# Shaping an antibody Fv against a PTS sugar transporter

The starting design was an antibody Fv, its heavy and light loops seated on a PTS sugar transporter sequence from Erwiniaceae. All structures and binding effects described here were computed, and none was measured.

Target: MVSLKSFKHYFSRQSPPAGEPPVDGALLERLMRCFGGRDNIRQVDACLTRLRVTVASLAAVDTAGLQQAGAIGVVILGDEVHAIFGTQSDRLRQLLETRFFQPQ

Starting design: VH: EVQLVESGGGLVQPGGSLRLSCAASGFTSNFYEISWVRQAPGKGLEWVASIFINVGYTDYADSVKGRFTISADTSKNTAYLQMNSLRAEDTAVYYCARLGLITGLLDLWGQGTLVTVSS VL: DIQMTQSPSSLSASVGDRVTITCRASQDISNFLAWYQQKPGKAPKLLIYSADTLQSGVPSRFSGSGSGTDFTLTISSLQPEDFATYYCQQQRSLPITFGQGTKVEIK

Structure prediction before any mutation:
């Protein structure tokens, strides 16, 4: 069974019910590195339980790092990397887009 | 053999509280969330809250945020819905359902527990 | 939030009829859509996921189609056990949202 214990700050078992988790820039930067950096990312998307990132090169993707960052597993479908973050997946997509893909 | 069983429903006055339980049995995987979905009499389905059992991550519908708290006791394979400040519009059958994290499916439902909020 | 709108809200049909129910999303949800059947006094039962994939144990007379915003559930030859209320549900994001339901009744 895959454990998510390594990701307590984002997936706290008893987080206060205060709405969305605090933005954690270190987490979002780690996710970007795990997908191979901004130049490797063609699209960030999500479904209900999976963060879905289309990449230029699968060789640049660190799937072990994604699991250390809190994904319970990673599925590769063509050039799409599906990191299983559960129902937080769309929130992670929104945070990644806001932080890294919006004009400044 | 795999099942979810709700309990704790009943009659309560507006402003009151109830705690619902969702006991899971027969599961062979830890890759799921428990969701509460309610159905007012004669009405459709409304998602209420979800918890990732092994991590404790939670989310709520806006209609219950601040009033309801979802939690879990992993040693008992049980999720709880603490309902405070209950209103007449909270009257419903409350189902718990498994959301598979890999599949994204609500593929297992309990039989429901009725909560009636009435003066 | 993604609003799901079903039509019709109810229909009457006879055993053997072909029944079609539609579901429309307020925004693009790709193929992230599930269909449920609910009989009175019972919990919903998953029929179809990913718009067109039958859940294990579901009879082949049930089928789903669509992508983007427009989806259809079809029962090719209605059976007595199919009289129920049917719900669509988007699998795209939180909040999880359902259509209002379609009640299929005996004519």
């Amino acid at each position: 069974m895959v454990s998510l214990k390594s990701f307590k700050h984002y997936f706290s078992r008893q987080s206060p019910p205060a709405g969305e988790p605090p933005v954690d820039g270190a987490l979002l930067e780690r996710l970007m590195r795990c997908f191979g950096g901004r130049d490797n990312i063609r699209q960030v998307d999500a479904c209900l339980t999976r963060l879905r990132v289309t990449v230029a090169s699968l060789a640049a993707v660190d799937t072990a790092g994604l699991q250390q960052a809190g994904a319970i597993g990673v599925v590769i479908l063509g050039d799409e990397v599906h990191a299983i973050f559960g129902t937080q997946s769309d929130r992670l997509r929104q945070l990644l887009e806001t932080r890294f893909f919006q004009p400044q | 053999e795999v099942q979810l069983v709700e309990s704790g429903g009943g009659l309560v006055q507006p402003g009151g509280s109830l705690r619902l339980s969702c006991a899971a049995s027969g599961f062979t995987s830890n890759f799921y969330e428990i969701s509460w979905v309610r159905q007012a009499p004669g009405k459709g389905l409304e998602w209420v809250a979800s918890i990732f059992i092994n991590v404790g991550y939670t989310d709520y519908a806006d209609s219950v945020k601040g009033r309801f708290t979802i939690s879990a006791d992993t040693s008992k394979n049980t999720a709880y819905l603490q309902m405070n400040s209950l209103r007449a519009e909270d009257t419903a059958v409350y189902y718990c359902a498994r959301l598979g994290l890999i599949t994204g499916l609500l593929d297992l439902w309990g039989q429901g527990t009725l909560v009636t909020v009435s003066s | 939030d993604i609003q799901m709108t079903q039509s019709p809200s109810s229909l009457s049909a006879s055993v053997g009829d072909r029944v079609t129910i539609t579901c429309r999303a307020s925004q693009d949800i790709s193929n992230f859509l599930a269909w449920y059947q609910q009989k009175p006094g019972k919990a919903p039962k998953l029929l179809i996921y990913s718009a067109d994939t039958l859940q294990s144990g579901v009879p082949s007379r049930f089928s789903g189609s669509g992508s983007g915003t427009d989806f259809t559930l079809t029962i090719s030859s209605l059976q007595p056990e199919d009289f129920a209320t049917y719900y669509c549900q988007q699998q795209r994001s939180l909040p999880i949202t359902f259509g209002q339901g379609t009640k299929v009744e005996i004519k």

Numbering runs sequentially along each chain, without an antibody scheme. Binder residues are marked heavy or light.

The target's Leu48 lay among heavy Leu99 and light Leu94 and Ile96, its backbone hydrogen-bonded to the backbones of light Gln91 and Arg92. Light Arg92 also formed a salt bridge with target Asp45. Heavy Leu101 and Ile102 used their backbones to bond to target Thr49 and Arg50. Heavy Glu33 hydrogen-bonded to target Thr87, while heavy Phe31 and Phe52 rested against target Ile72.

Each step was compared with the reference, the best design up to that point.

## Step 1: Heavy G100A, light F32I

These swaps left predicted binding about the same, so the starting design remained the reference. Heavy Ala100 only grazed target Thr49, as glycine had. Light Ile32 covered target Cys47 and Arg52 like the phenylalanine before it, suggesting that this patch did not need an aromatic ring.

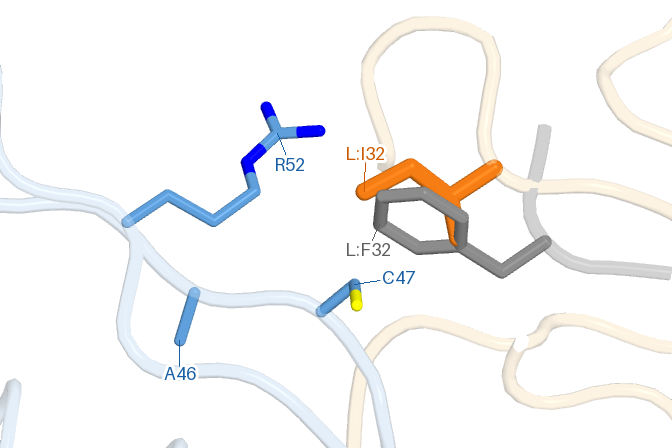
Light F32I beside target Ala46, Cys47 and Arg52, with the old side chain gray, the new one orange and the target blue. Dashes in these pictures mark polar contacts in a single prediction; the text goes by what most predictions agree on, which may be fewer bonds.

## Step 2: Heavy V55R

Heavy V55R was predicted to boost binding and became the reference. The valine in CDR-H2 had made no lasting contact. In a shifted pose, arginine lay against target Gly70 and hydrogen-bonded to its backbone. A long hydrogen-bond donor plausibly suited this loop, where glycine leaves the main chain accessible.

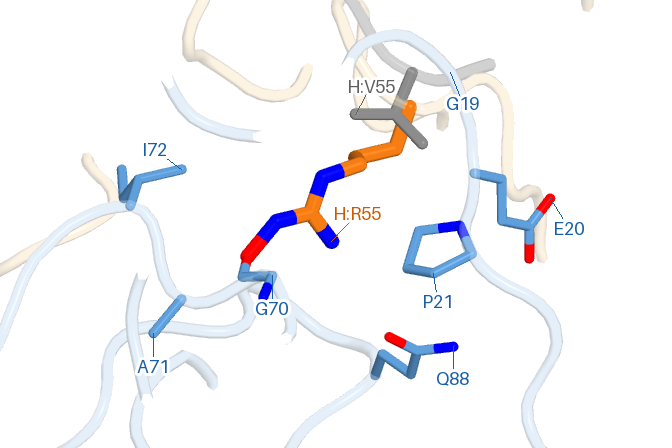
Heavy V55R near target Glu20, Gly70 and Ile72, with the old binder overlaid on the new pose.

## Step 3: Heavy R55H, Y57H and L99V

The trio made a far poorer predicted binder and was discarded. Heavy His55 lost the bond to target Gly70, heavy His57 kept target Gln88 but lost Glu20, and heavy Val99 withdrew from target Leu48 and scarcely reached Thr49. The binder moved, and heavy Glu33 lost its bonds to target Thr87. Every replacement was shorter, so lost reach may have been a shared problem.

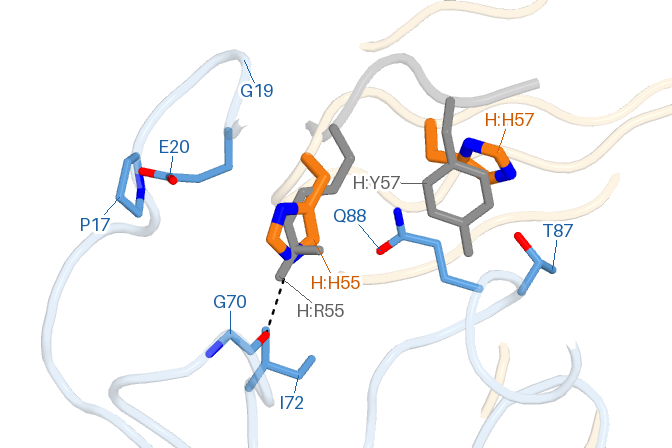
Heavy R55H and Y57H near target Glu20, Gly70 and Gln88.

## Step 4: Heavy G104F, light I96L

Together these were predicted to diminish binding, and the reference stood. Heavy Phe104 pressed against target Cys47 and Thr49, where glycine had made only glancing contact with Leu48 and Thr49. Light Leu96 still met target Leu48. The added contact did not pay off, perhaps because accommodating the ring displaced the binder.

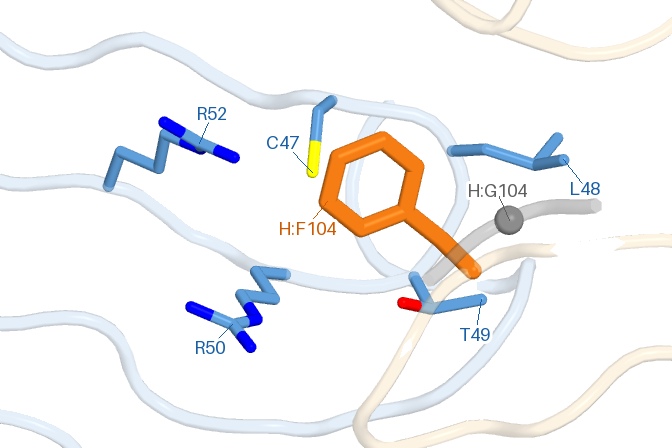
Heavy G104F beside target Cys47, Leu48 and Thr49.

## Step 5: Light F32L and Q91L

The two leucines gave a better predicted binder and were carried forward. Light Leu32 kept target Cys47 but left Arg52. Light Leu91 preserved the bond to target Leu48, which needed only its backbone. As the pose adjusted, heavy Ile102 reached target Leu4. Aliphatic side chains may have fitted better around the nonpolar Cys47 and Leu48, though neither swap was tested alone.

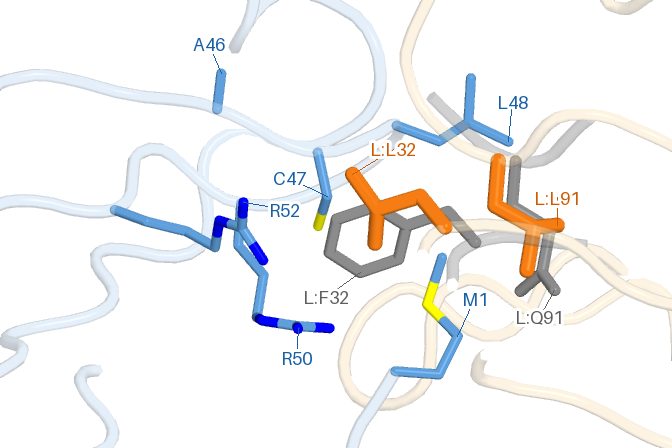
Light F32L and Q91L around target Cys47, Leu48 and Arg52.

## Step 6: Heavy F31N, N54V and I102L

Predicted binding improved with these three, which formed the new reference. Heavy Asn31 stayed against target Ile72, and heavy Val54 brushed target Ala18 and Gly19, where asparagine had found no steady partner. Heavy Leu102 kept target Phe7, Ile84 and the bond to Arg50, but lost Leu4 and Tyr10. Heavy Arg55 gave up its bond to target Gly70 and settled against Pro21. These trades did not clearly explain the gain.

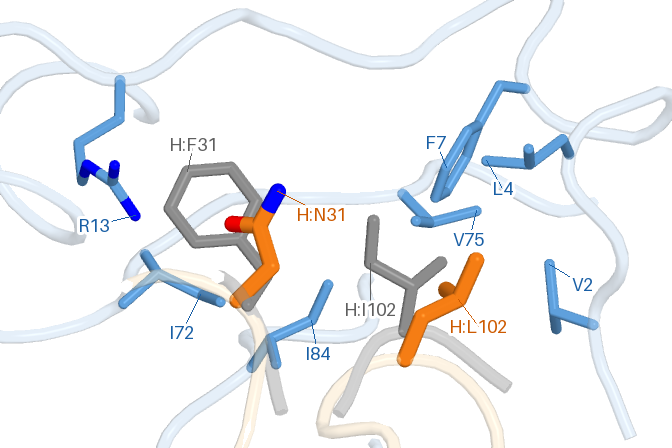
Heavy I102L and F31N with target Leu4, Phe7, Ile72 and Ile84.

## Step 7: Heavy F52L and R55Y

This pair made little difference to predicted binding and was not kept. Heavy Leu52 still met target Ile72. Heavy Arg55 had bonded to the backbone of target Pro17, Gly19 and Glu20; tyrosine instead bonded to the Gly70 backbone and lay against Pro21, Gly70 and Ile72. Reach and hydrogen bonding may therefore have mattered more than positive charge.

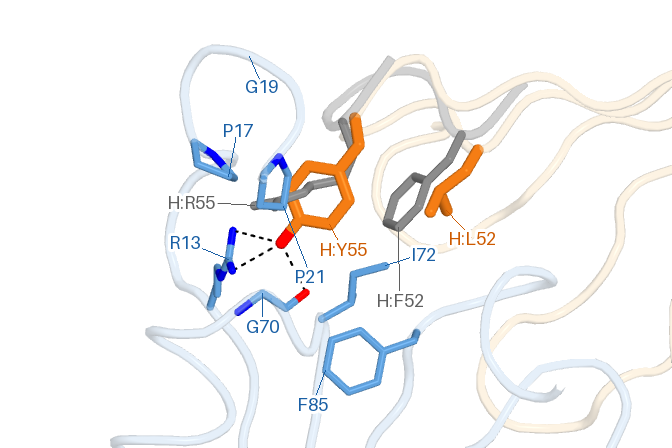
Heavy R55Y and F52L near target Pro21, Gly70 and Ile72.

## Step 8: Heavy R55V, light L91E

The result was a poorer predicted binder, leaving the reference unchanged. Heavy Val55 lost arginine's bonds to the target's Pro17–Glu20 loop and met target Phe7 in an altered pose. Light Glu91 kept the backbone bond to target Leu48 but brought a charge near that hydrophobic residue. Either could have hurt, and the return to valine fitted the lesson of step 2.

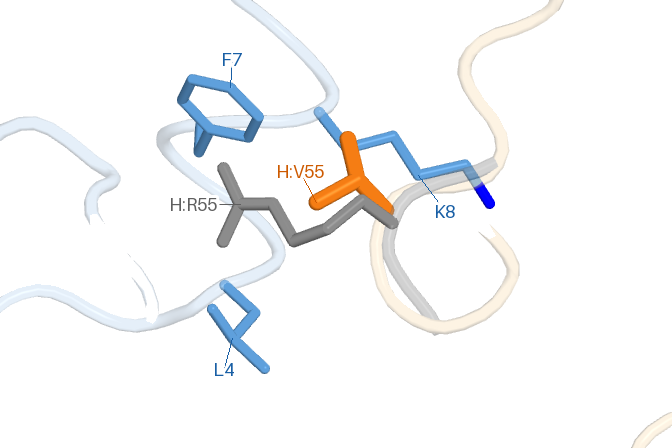
Heavy R55V near target Leu4, Phe7 and Lys8, with the old binder overlaid on the new pose.

## Step 9: Heavy E33Y and L101W, light L32E

These swaps were predicted to weaken binding and were dropped. Heavy Tyr33 kept glutamate's bond to the backbone of target Thr87 but lost the one to its side chain. Heavy Trp101 added target Ile84 to leucine's contacts, and light Glu32 gained a salt bridge with target Arg52. Meanwhile heavy Arg55 lost its bonds to the target loop. The new contacts apparently failed to repay the lost hydrogen bonds.

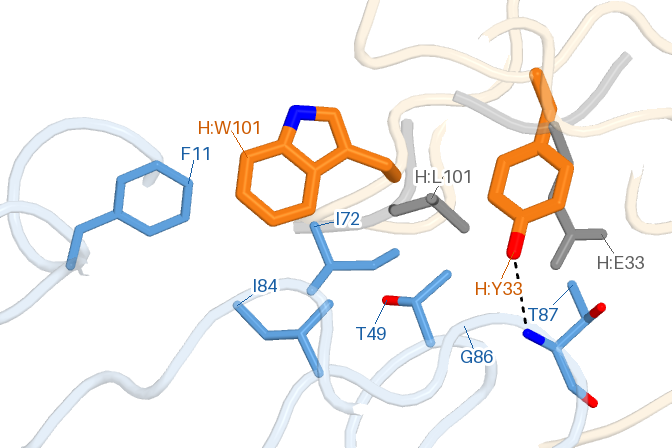
Heavy L101W and E33Y among target Thr49, Ile72, Ile84 and Thr87.

## Step 10: Heavy L102G

Heavy L102G had no appreciable effect on predicted binding, and the reference kept its leucine. Glycine gave up target Phe7 and Ile84 but preserved the backbone bond to Arg50. The binder resettled, with heavy Arg55 returning to target Gly70. This CDR-H3 position seemed to work mainly through its backbone.

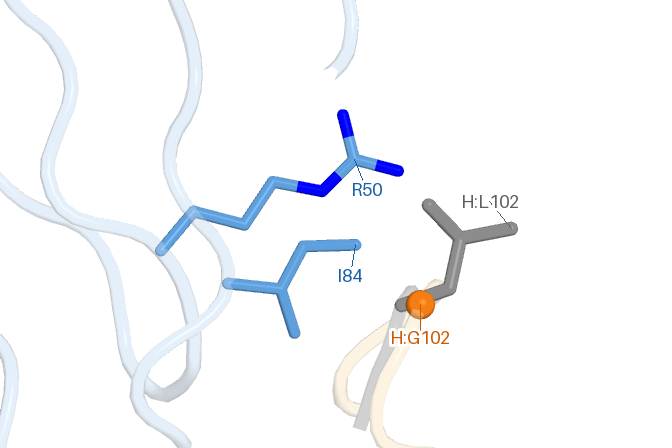
Heavy L102G near target Arg50 and Ile84, with the old binder overlaid on the new pose.

## Step 11: Heavy F52Y, G100L and L101F

Predicted binding fell sharply, and all three were rejected. In the reference, heavy Phe52 and Leu101 both leaned on target Ile72, and heavy Gly100 skimmed target Thr49. The variant could not be placed reliably, so its contacts were unknown. Each swap added bulk, making crowding a possible but unconfirmed cause.

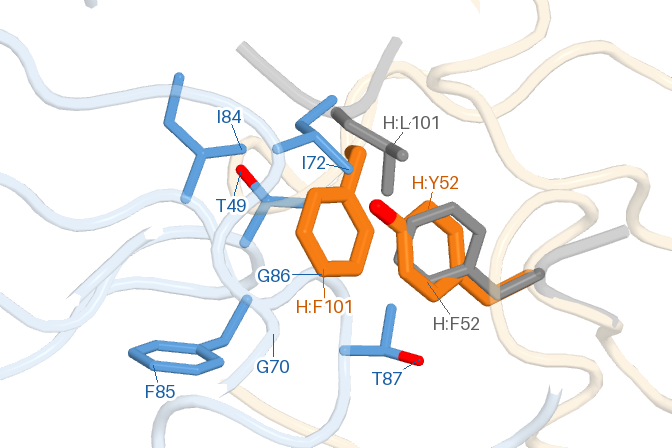
Heavy L101F and F52Y overlaid on the earlier design's pose, near target Thr49, Ile72 and Phe85.

## Step 12: Heavy G100N, light Q55E

This combination was predicted to boost binding and took over as the reference. Heavy Asn100 was as marginal against target Thr49 as glycine had been, and light position 55 had no stable contact before or after. Elsewhere heavy Arg55 gained packing with target Pro17 and heavy Leu101 with Thr49, while heavy Leu102 lost Ile84. The swapped residues' own contacts offered no explanation, so the effect may have been indirect.

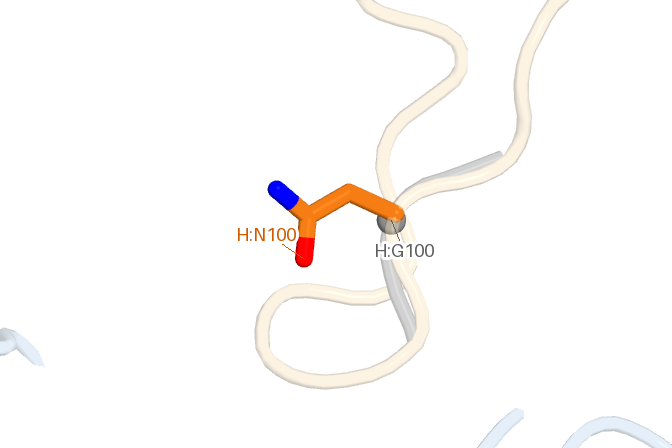
Heavy G100N, with no target residue close enough to be drawn.

## Step 13: Heavy S29L, N30G and I53R

A poorer predicted binder emerged, and the reference held. Heavy Asn30 had lightly touched target Ser15, Pro16 and Ile72, whereas none of the new residues engaged the target. Heavy Asn31 lost target Ile72, and heavy Arg55 lost its packing with Pro17 and Pro21. The swaps may have disturbed the loops that presented those neighbours.

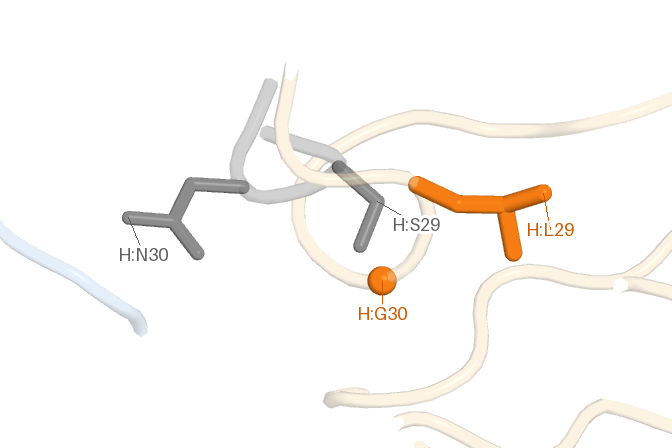
Heavy N30G and S29L, with the old binder overlaid on the new pose and no target residue near enough to draw.

## Step 14: Light S50Q and S93N

Predicted binding hardly moved, and neither swap was retained. Light Gln50 lost serine's contact with target Met1, which was apparently dispensable. Light Asn93 sat against target Asp90 just as serine had, one small polar residue standing in for another.

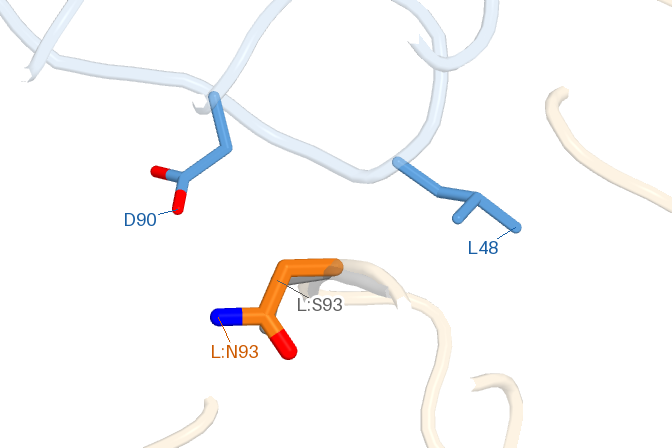
Light S93N near target Leu48 and Asp90.

## Step 15: Heavy N30G and F52L

The pair was predicted to diminish binding and was set aside. Heavy Gly30 again lost asparagine's faint contacts. Heavy Leu52 left target Ile72 and only grazed Phe85, while heavy Leu101 lost its packing with target Thr49. F52L had been tolerated alongside R55Y in step 7, whereas N30G also featured in the decline at step 13. That cast suspicion on the flexible glycine without isolating it.

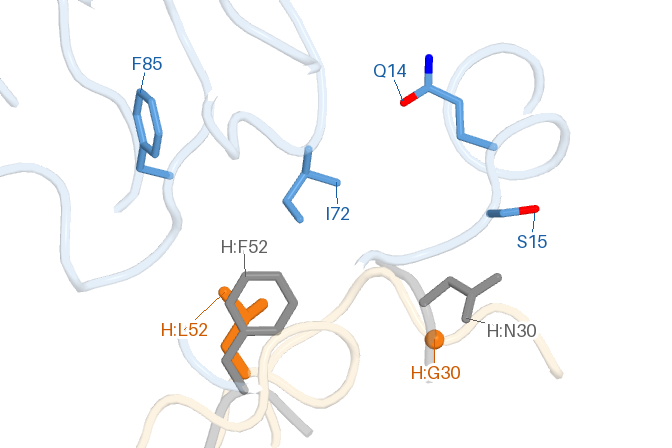
Heavy F52L and N30G near target Ser15, Ile72 and Phe85.

## Step 16: Light L32V and I96E

These made a much poorer predicted binder and were not adopted. In a changed pose, light Val32 left target Cys47 for Met1 and Val2. Light Glu96 still touched target Leu48 and bonded to its backbone, but heavy Leu101 lost its bond to target Thr49. Replacing isoleucine with a carboxylate in the hydrophobic cradle around target Leu48 was probably costly, though the valine may have contributed.

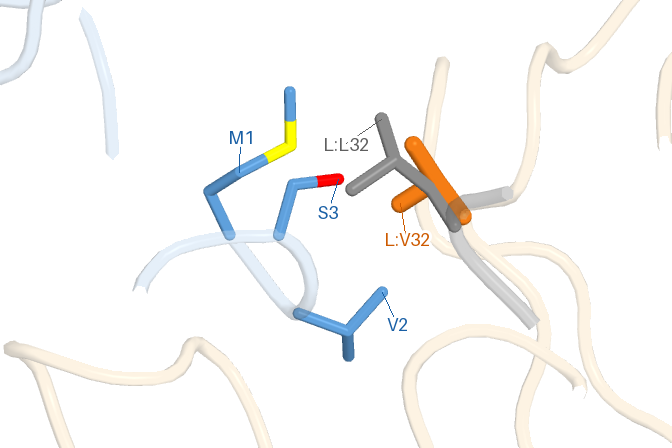
Light L32V near target Met1, Val2 and Ser3, with the old binder overlaid on the new pose.

## Step 17: Heavy L105D

With heavy L105D, predicted binding stayed roughly level, so the reference stood. Leucine had lacked a steady partner, and aspartate formed a salt bridge with target Lys5. However, heavy Arg55 lost packing with target Pro17 and heavy Leu99 with Thr49. Those losses, or the cost of stripping water from the charges, may have offset the bridge.

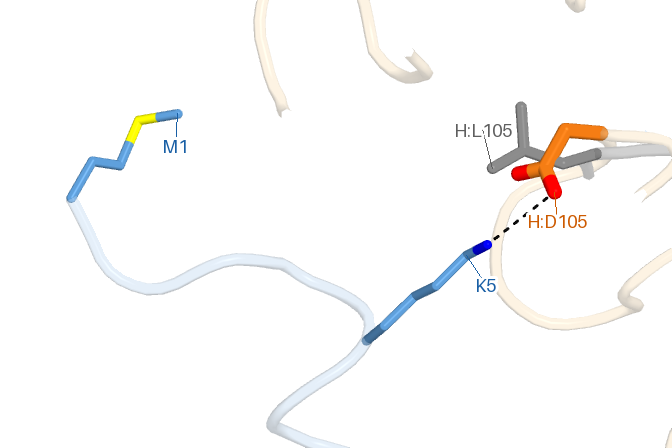
Heavy L105D near target Met1 and Lys5.

## Step 18: Light Y49R and I96L

The variant was neither a better nor a poorer predicted binder and was not kept. Light framework position 49 had no lasting target contact with either side chain. Light Leu96 met target Leu48 as isoleucine had. Its tolerance here pointed to heavy G104F as the likelier problem in step 4.

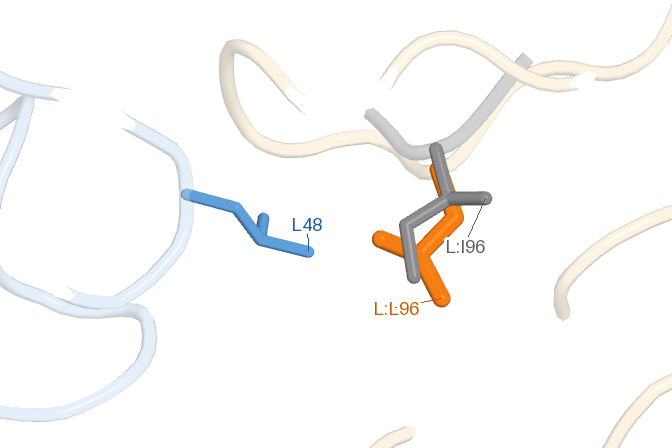
Light I96L beside target Leu48.

## The resulting design

The best design came from step 12. It carried heavy F31N, N54V, V55R, G100N and I102L with light F32L, Q55E and Q91L. It was a far better predicted binder than the start, with a confidently modelled interface.

Final design: VH: EVQLVESGGGLVQPGGSLRLSCAASGFTSNNYEISWVRQAPGKGLEWVASIFIVRGYTDYADSVKGRFTISADTSKNTAYLQMNSLRAEDTAVYYCARLNLLTGLLDLWGQGTLVTVSS VL: DIQMTQSPSSLSASVGDRVTITCRASQDISNLLAWYQQKPGKAPKLLIYSADTLESGVPSRFSGSGSGTDFTLTISSLQPEDFATYYCQQLRSLPITFGQGTKVEIK

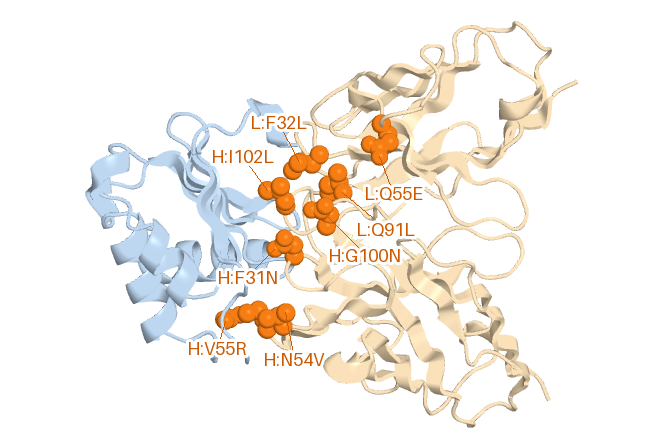
The final complex, with the target pale blue, the binder pale orange and side chains that differ from the start as orange spheres.

## What this target wants from a binder

The predictions favored a hydrophobic cradle for target Leu48, built from heavy Leu99, light Leu94 and isoleucine or leucine at light 96, with leucines nearby at light 32 and 91. Backbone groups at light 91 and 92 and heavy 101 and 102 held the target's Leu48–Arg50 stretch. Light Arg92 paired with target Asp45 throughout the favored designs, though it was never swapped.

On the heavy side, the models favored a long hydrogen-bond donor at position 55. Arginine there gave the only predicted gain isolated to a single swap, and tyrosine held level alongside F52L. The best design also kept heavy Glu33 bonded to target Thr87, heavy Tyr57 against target Glu20 and Gln88, and heavy Phe52 and Leu101 on target Ile72.

The predictions argued against acidic residues at light 91 and 96, short side chains at heavy 55 and 99, glycine at heavy 30, and large residues at heavy 100, 101 and 104, although these warnings came from combined swaps. New salt bridges to target Lys5 or Arg52 brought no net predicted gain in the variants that formed them.